The starting design was an antibody Fv directed at a bacterial 4Fe-4S ferredoxin-type domain-containing protein. Every structure and binding effect described here was computed, and however plausible, none was measured.

Target sequence: MAKGRVTIDREQCKGCSNCISVCPTKILYLDKENMNSWGYYPAAITDMEKCIGCANCAMMCPDICITVERLDKEEGK

Starting design: VH: EVQLVESGGGLIQPGGSLRLSCAASGLTLSSYAMSWVRQAPGKGLEWVSVINRRGRTRYADSVKGRFTISRDNSKNTLYLQMNSLRAEDTAVYYCARLKPRDGSWGQGTLVTVSS VL: DIQMTQSPSSLSASVGDRVTITCQASQDVSIFLNWYQQKPGKAPKLLIYDASNLQTGVPSRFSGSGSGTDFTFTISSLQPEDIATYYCQQTKYNPATFGQGTRLEIK

In silico complex, binder last:
């Protein structure tokens, strides 16, 4: 069950891969099939259910393209 | 035509506060990440801060905790609130959209921090 | 922070000369390096983004190359209007640091 939800602003992403390198559950990748309007292959998410809500991806994004919402407050107690 | 016009610079003593404004025309500020970049007299460029389309912010370590970037979408205006000013904050401050192919810079406003 | 070191700090060249400026990053920044031109009293202008891509409206005499830590900016045939200070900037990591600048003059 996902503990976080990740939203990526694809139009602002330049495909630098910083978010991919810091995701502990490895759910981020570059979408090589769908170029954004600026000519970049942006970051995208697979297996959102594995997200732990750590926000490492958002912190490392130089273009601030990533928002992470914590979903585990109700379960945490 | 995109125009970015900074204002609010001036002379201030160390420890003082100042708010810079950047009025935009020809673009909607909420559609882009917007940055402040500064340049000390006779020196190079230094990135200061950015605010993204969703309101998330980042700061250079040299200003973190003292400066706050913000945006008023109804006035299409970007701000930089500068607190606890130091002599090393003396610079021309530019607001800028740093996006490739759509980049725009203002002409800058001078902030001088001196006793 | 990533340090960006430009060489040379200043240079003089004649109209028509090929001019080369280098920029070295203290860490690998991939291709995420921009080049700016700043004329006296003016705001910087983006010329090259992501190491080698020419910004719209920039004359083709300007070019850039490199990746990783070593980058080169070239003016193939110097024109009088190219008198300016040139800056590189990495954009892979926060803060997006600039080089110290290279002042270019016409002899």
């Amino acid at each position: 069950m996902a503990k976080g939800r990740v939203t990526i602003d694809r139009e602002q992403c330049k495909g630098c891969s910083n978010c991919i390198s810091v995701c502990p559950t490895k759910i981020l990748y570059l979408d090589k099939e769908n170029m954004n309007s600026w000519g970049y292959y942006p970051a995208a998410i697979t297996d959102m259910e594995k997200c732990i809500g750590c926000a490492n991806c958002a912190m490392m994004c130089p273009d601030i393209c990533i928002t992470v919402e914590r979903l585990d407050k109700e379960e945490g107690k | 035509e995109v125009q970015l016009v900074e204002s609010g610079g001036g002379l201030i003593q160390p420890g003082g506060s100042l708010r810079l404004s950047c009025a935009a025309s020809g673009l909607t500020l909420s559609s882009y990440a917007m940055s402040w970049v500064r340049q000390a007299p006779g020196k190079g460029l230094e990135w200061v801060s950015v605010i993204n389309r969703r309101g998330r912010t980042r700061y250079a370590d040299s200003v973190k905790g003292r400066f706050t970037i913000s945006r008023d979408n109804s006035k299409n205006t970007l701000y930089l609130q500068m607190n606890s000013l130091r002599a090393e904050d003396t610079a021309v401050y530019y607001c800028a959209r740093l996006k490739p192919r759509d980049g725009s810079w203002g002409q800058g406003t001078l902030v001088t921090v001196s006793s | 922070d990533i340090q960006m070191t430009q060489s040379p700090s200043s240079l003089s060249a004649s109209v028509g000369d090929r001019v080369t400026i280098t920029c070295q990053a203290s860490q690998d920044v991939s291709i995420f390096l921009n080049w700016y031109q700043q004329k006296p009293g003016k705001a910087p202008k983006l010329l090259i983004y992501d190491a080698s891509n020419l910004q719209t409206g920039v004359p083709s005499r300007f070019s850039g190359s490199g990746s990783g830590t070593d980058f080169t900016f070239t003016i193939s045939s110097l024109q009088p209007e190219d008198i300016a200070t040139y800056y590189c900037q990495q954009t892979k990591y926060n803060p997006a640091t600039f080089g110290q600048g290279t002042r270019l003059e016409i002899k």

Numbering runs sequentially along each chain, and binder residues are marked VH or VL. In the starting model, CDR-H2 gathered around the target's I64, with VH V50, N52, R56 and R58 all resting against it. Beside them, VH R53 formed a salt bridge with target D9, and VH R54 a hydrogen bond with target T67. CDR-H3 lay against the target's W38. The light chain met the stretch from target K14 to N18 through VL F32, T91 and K92, while VL D50 reached target Y40 and VL Y93 leaned on target M60. This design served as the first lead.

## Step 1: VH D102

VH D102→W left predicted affinity about the same. The CDR-H3 aspartate had rested against target W38, whereas the tryptophan found no steady partner, and VH K99 lost its hydrogen bond to the target's E11 backbone. A large aromatic ring offers little unless it faces something. The lead was unchanged.

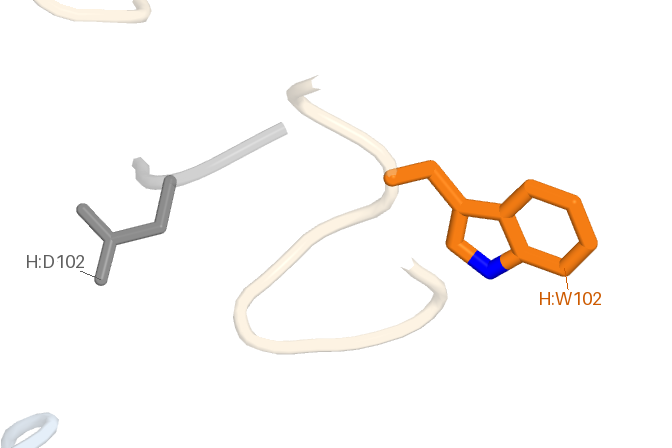
VH D102→W, with the old binder laid onto the new pose, shows the old side chain in gray and the new in orange, with no target residue (blue in these close-ups) near enough to draw. Here and below, any dashes link polar atoms that lie close in one sampled model; only those that persist from model to model count as bonds in the text.

## Step 2: VH R58

Computed binding went down with VH R58→W. This CDR-H2 arginine had donated hydrogen bonds to the backbone of target A58 and C61 while lying against I64. Tryptophan kept only the I64 contact, and VH R53 also slipped off target Q12. Arginine's several hydrogen-bond donors probably suited that exposed backbone in a way a rigid indole could not match. Arginine stayed.

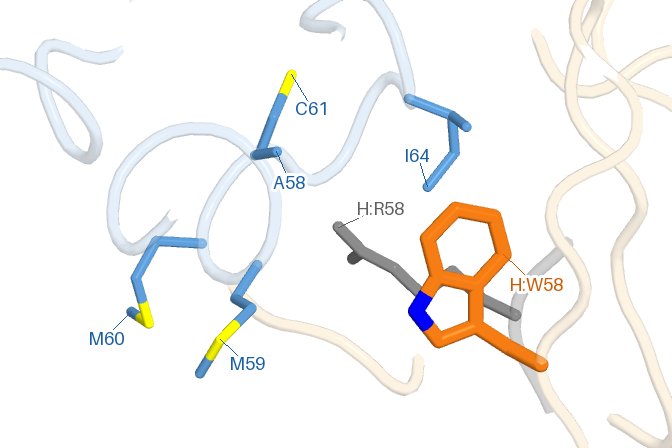
VH R58→W is shown with target A58, M59, M60, C61 and I64.

## Step 3: VH R56

VH R56→S had no clear predicted effect. The long arginine side chain had lain against target I64, which the short serine only grazed. With other CDR-H2 residues still surrounding I64, this contact seemed dispensable. The substitution was not carried forward.

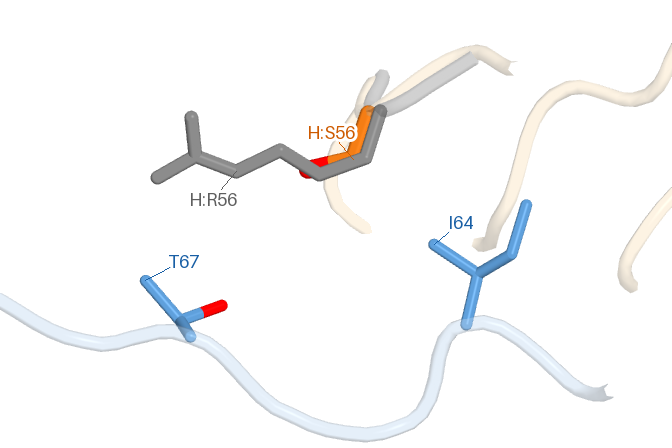
VH R56→S appears beside target I64 and T67.

## Step 4: VL K92

A large predicted loss followed VL K92→V. In CDR-L3, the lysine had hydrogen-bonded to the target's C16 backbone and to N18, and had also pressed against N18. Valine retained just the bond from its own backbone to N18. Two other hydrogen bonds disappeared, from VH R58 to target C61 and from VL T91 to target K14. A short, nonpolar side chain apparently lacked the reach and the donor to sustain this network, so lysine remained.

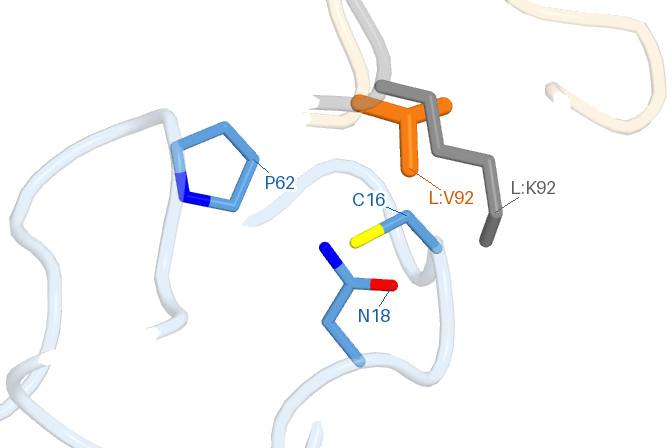
VL K92→V is drawn with target C16, N18 and P62.

## Step 5: VH R101

With VH R101→E, computed binding held roughly level. Arginine had touched target W38 and hydrogen-bonded to its backbone, while glutamate hardly reached it. The contacts of CDR-H3 were reshuffled: VH K99 left target E11 and W38 for a salt bridge with D63, and VH P100 replaced VH D102 against W38. The new contacts may have offset the lost ones. The current lead stood.

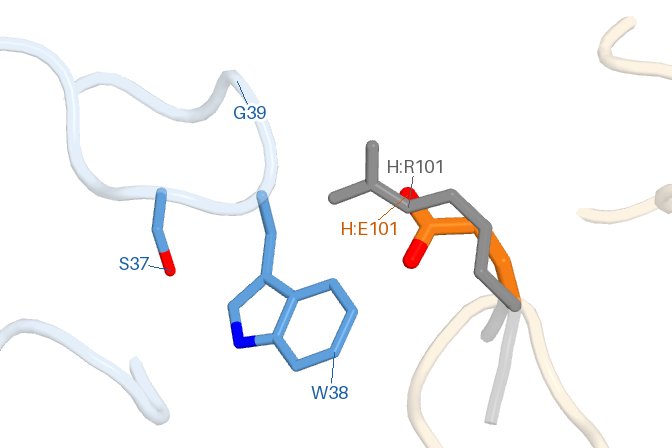
VH R101→E sits near target S37, W38 and G39.

## Step 6: VL F32

VL F32→I was expected to reduce affinity sharply. Both phenylalanine and isoleucine at this CDR-L1 position lay against target K14 and C16, and the only contact lost was the distant hydrogen bond from VH K99 to the target's E11 backbone. The contacts therefore do not fully explain the drop. Possibly a flat ring covered this loop better than a branched chain could. Phenylalanine was retained.

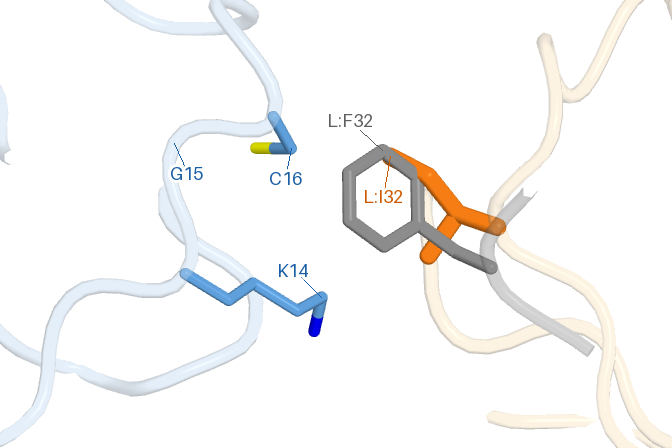
VL F32→I is shown against target K14, G15 and C16.

## Step 7: VL D50

Predicted affinity was much lower for VL D50→I. The CDR-L2 aspartate had formed a hydrogen bond with target Y40, something an isoleucine side chain cannot do. The variant could not be placed on the target with confidence, so its contacts are unknown, and the missing bond is only a plausible cause. The substitution was dropped.

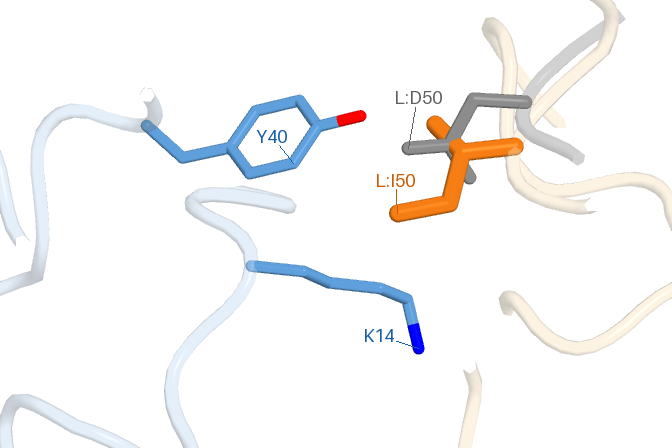
VL D50→I appears with target K14 and Y40.

## Step 8: VH S31

The predicted effect of VH S31→R was neutral. Serine at this CDR-H1 position only brushed target Q12, and arginine did no more. At the rim of the interface, extra length and charge evidently found no partner, and the lead kept its serine.

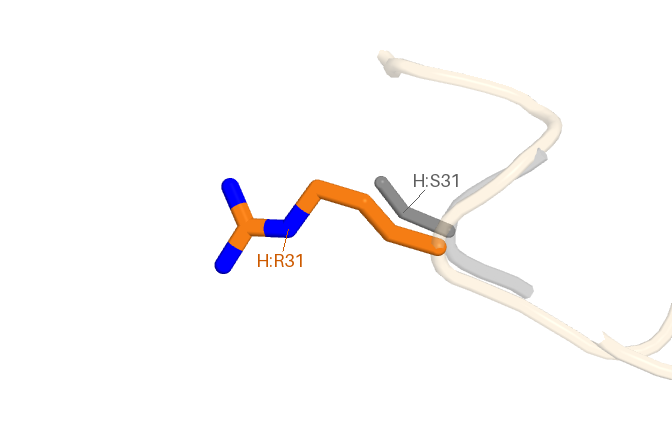
VH S31→R is shown alone, with no target residue close enough to draw.

## Step 9: VL F32

For VL F32→G, computed binding went down steeply. Glycine removed the whole side chain that had covered target K14 and C16, and no reliable pose emerged. Lost surface contact is a likely reason, perhaps compounded by a more flexible loop. The current lead was kept.

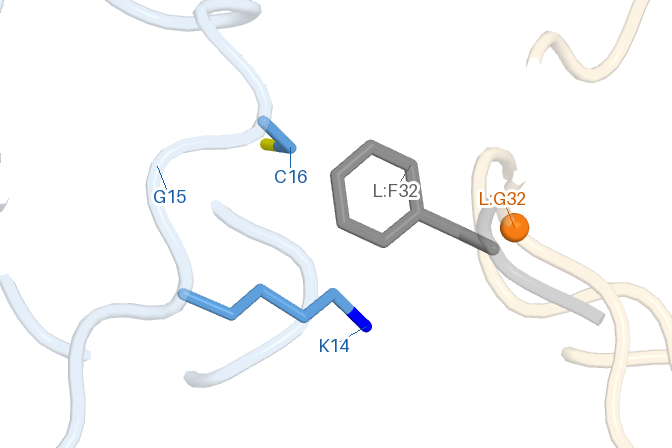
VL F32→G, with the variant laid onto the earlier design's pose, is drawn with target K14, G15 and C16.

## Step 10: VL F32

VL F32→V brought a large predicted loss. How this variant would sit was uncertain, so its contacts could not be compared with those of phenylalanine on target K14 and C16. Together with isoleucine and glycine, valine suggested that the site needed the size or flat face of a ring, and that hydrophobicity alone was not enough. Phenylalanine again stayed.

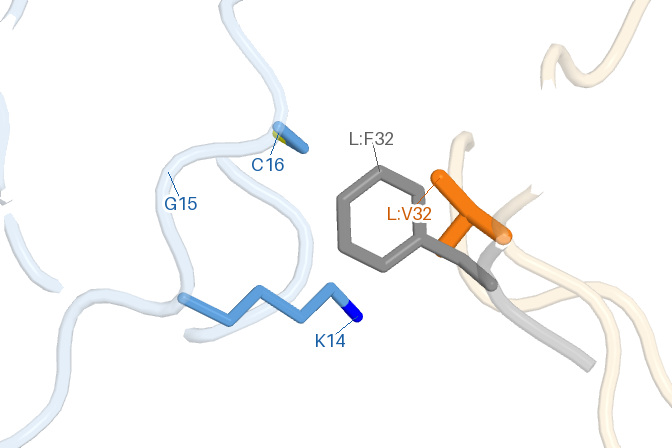
VL F32→V lies beside target K14, G15 and C16.

## Step 11: VL T91

VL T91→H was expected to enhance affinity. Threonine in CDR-L3 had hydrogen-bonded to target K14 through both its backbone and its side chain. Histidine preserved both bonds and also settled against the lysine, while VL Y93 picked up a contact with target N18. The imidazole ring probably helped by adding surface without giving up polar bonding. This variant became the current lead.

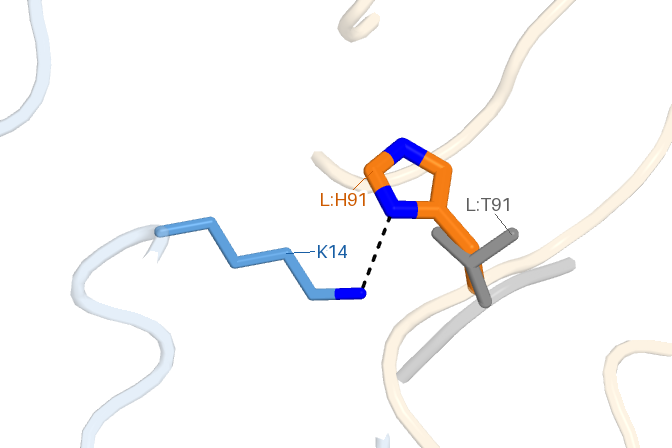
VL T91→H is shown with target K14.

## Step 12: VL A96

Predicted affinity was higher with VL A96→Y. The small CDR-L3 alanine had made no lasting contact with the target. Tyrosine reached across to lie on target P62 and hydrogen-bond to D63. Aromatic rings fit well against proline, and a hydroxyl is a good partner for a carboxylate, so both parts of the side chain may have contributed. It joined VL H91 in the lead.

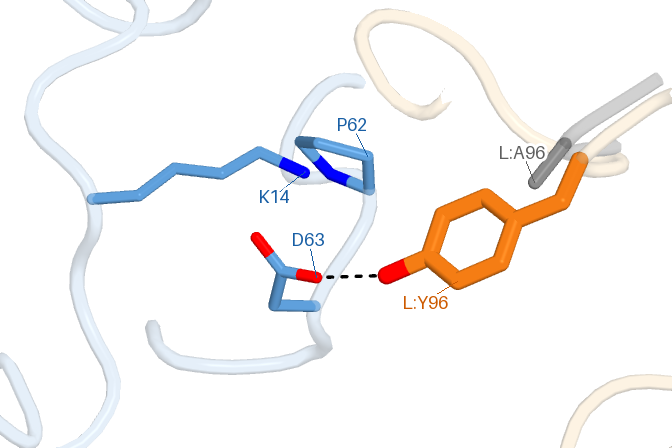
VL A96→Y appears among target K14, P62 and D63.

## Step 13: VH N52

The predicted effect of VH N52→I was negative. This CDR-H2 asparagine had both touched target I64 and hydrogen-bonded to its backbone. Isoleucine kept the touch without the bond, and VL D50 lost some close contact with target Y40. Although I64 has a hydrophobic side chain, its backbone apparently still needed a polar partner. Asparagine was kept.

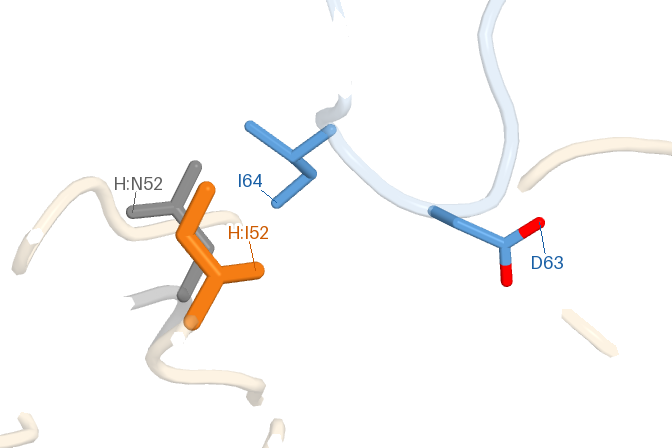
VH N52→I is drawn with target D63 and I64.

## Step 14: VH A33

VH A33→L gave a predicted gain. Alanine in CDR-H1 had scarcely reached target Q12, while the longer leucine came to rest against target D63. Leucine cannot pair with a charge, so the benefit more likely came from filling space beside that residue. The current lead now carried VH L33 along with VL H91 and Y96.

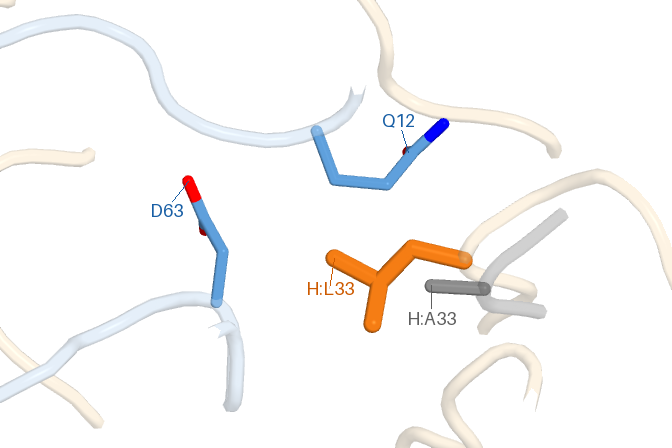
VH A33→L is shown with target Q12 and D63.

## Step 15: VL D50

Computed binding went down with VL D50→V. Valine lay against target Y40 but could not hydrogen-bond to it as aspartate had. Elsewhere, VH K99 moved from target W38 to a salt bridge with D63, and VH P100 met W38, apparently without making up the difference. Both nonpolar replacements at VL 50 thus pointed to the value of a polar partner for target Y40. Aspartate remained.

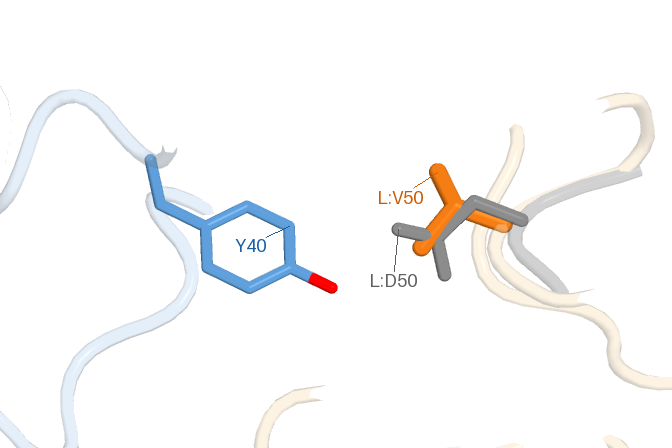
VL D50→V sits next to target Y40.

## Step 16: VL N94

VL N94→Y made no appreciable difference to predicted affinity. Both side chains at this CDR-L3 position only skimmed target P62. VL Y96 regained its contact with that proline, which had lapsed in the current lead, but the added ring found little to do itself. The substitution was not adopted.

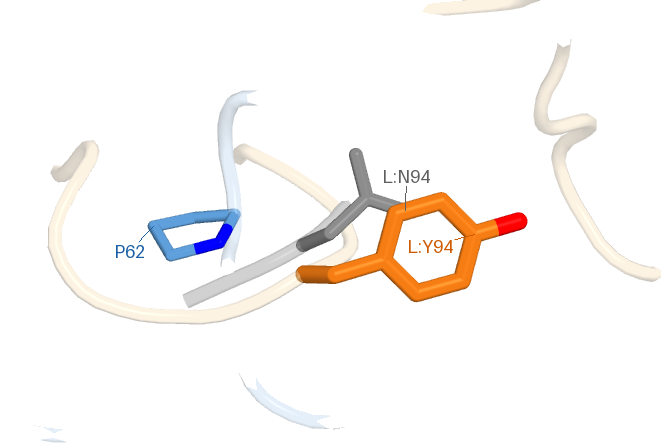
VL N94→Y appears beside target P62.

## Step 17: VL Y93

Predicted affinity stayed about level after VL Y93→L. The CDR-L3 tyrosine had rested on target N18 and M60, whereas leucine made only glancing contact with these and P62. VL K92 exchanged its hydrogen bond to the target's C16 backbone for simple contact, and VL Y96 settled on P62. The tyrosine's contacts seemed replaceable, but with nothing gained overall the lead was unchanged.

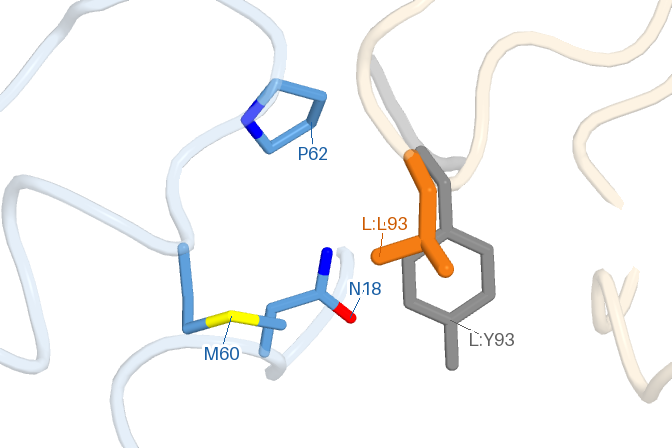
VL Y93→L is drawn with target N18, M60 and P62.

## Step 18: VH T57

The predicted effect of VH T57→E was negligible. Threonine and glutamate alike barely reached target I64 from this CDR-H2 position, and the new charge gained no partner. Threonine stayed in the lead.

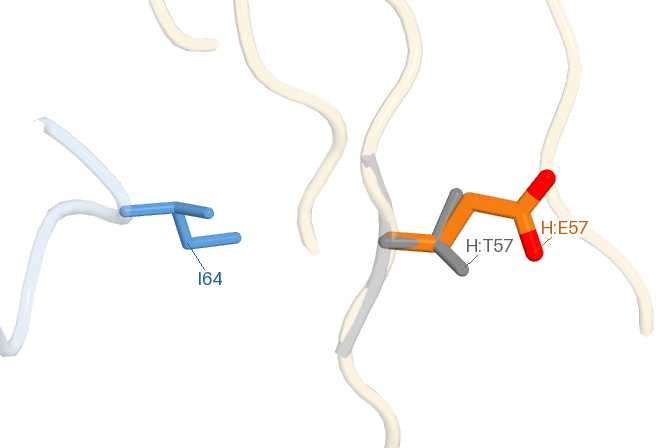
VH T57→E is shown near target I64.

## The resulting design

The best design overall carried VH A33→L together with VL T91→H/A96→Y. Its predicted affinity was much higher than that of the starting design, and its interface was modelled with confidence.

Final design: VH: EVQLVESGGGLIQPGGSLRLSCAASGLTLSSYLMSWVRQAPGKGLEWVSVINRRGRTRYADSVKGRFTISRDNSKNTLYLQMNSLRAEDTAVYYCARLKPRDGSWGQGTLVTVSS VL: DIQMTQSPSSLSASVGDRVTITCQASQDVSIFLNWYQQKPGKAPKLLIYDASNLQTGVPSRFSGSGSGTDFTFTISSLQPEDIATYYCQQHKYNPYTFGQGTRLEIK

In that model, VL H91 held target K14, while VL Y96 and VH L33 both met target D63. The main CDR-H2 contacts persisted. VH Y32 now touched target W38, VH P100 touched Y40, and VH K99 bonded to the backbone of Q12 as well as E11.

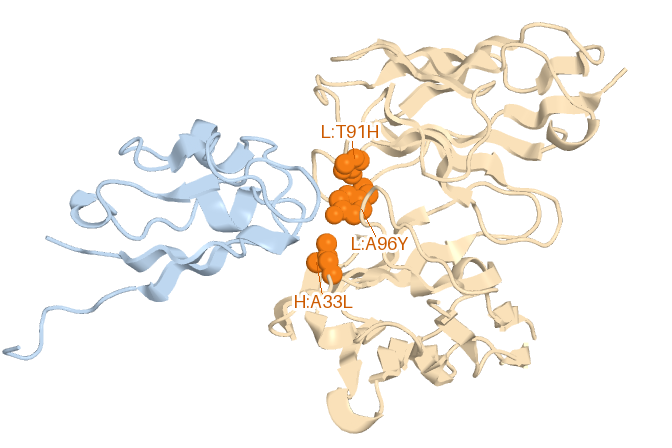
The whole final complex shows the target in pale blue and the binder in pale orange, with side chains that differ from the start as orange spheres.

For the target's K14 to N18 stretch, the predictions favor an aromatic ring at VL 32, a polar ring at VL 91 and a long hydrogen-bond donor at VL 92. Target Y40 appears to want a polar partner such as aspartate at VL 50. Along target A58 to I64, they favor asparagine at VH 52 and arginine at VH 58 to satisfy the backbone, with tyrosine at VL 96 and leucine at VH 33 reaching D63. The contacts from VH R53 and R54 to target D9 and T67 persisted, but those positions were never varied.

The substitutions tried at VH 31, 56, 57, 101 and 102 and at VL 93 and 94 made little predicted difference. The predictions argue against shrinking VL F32, or trading the polar side chains at VH 52, VH 58, VL 50 and VL 92 for hydrophobic ones. They favor enlarging small residues where the new side chain can reach the target while the existing hydrogen bonds stay intact.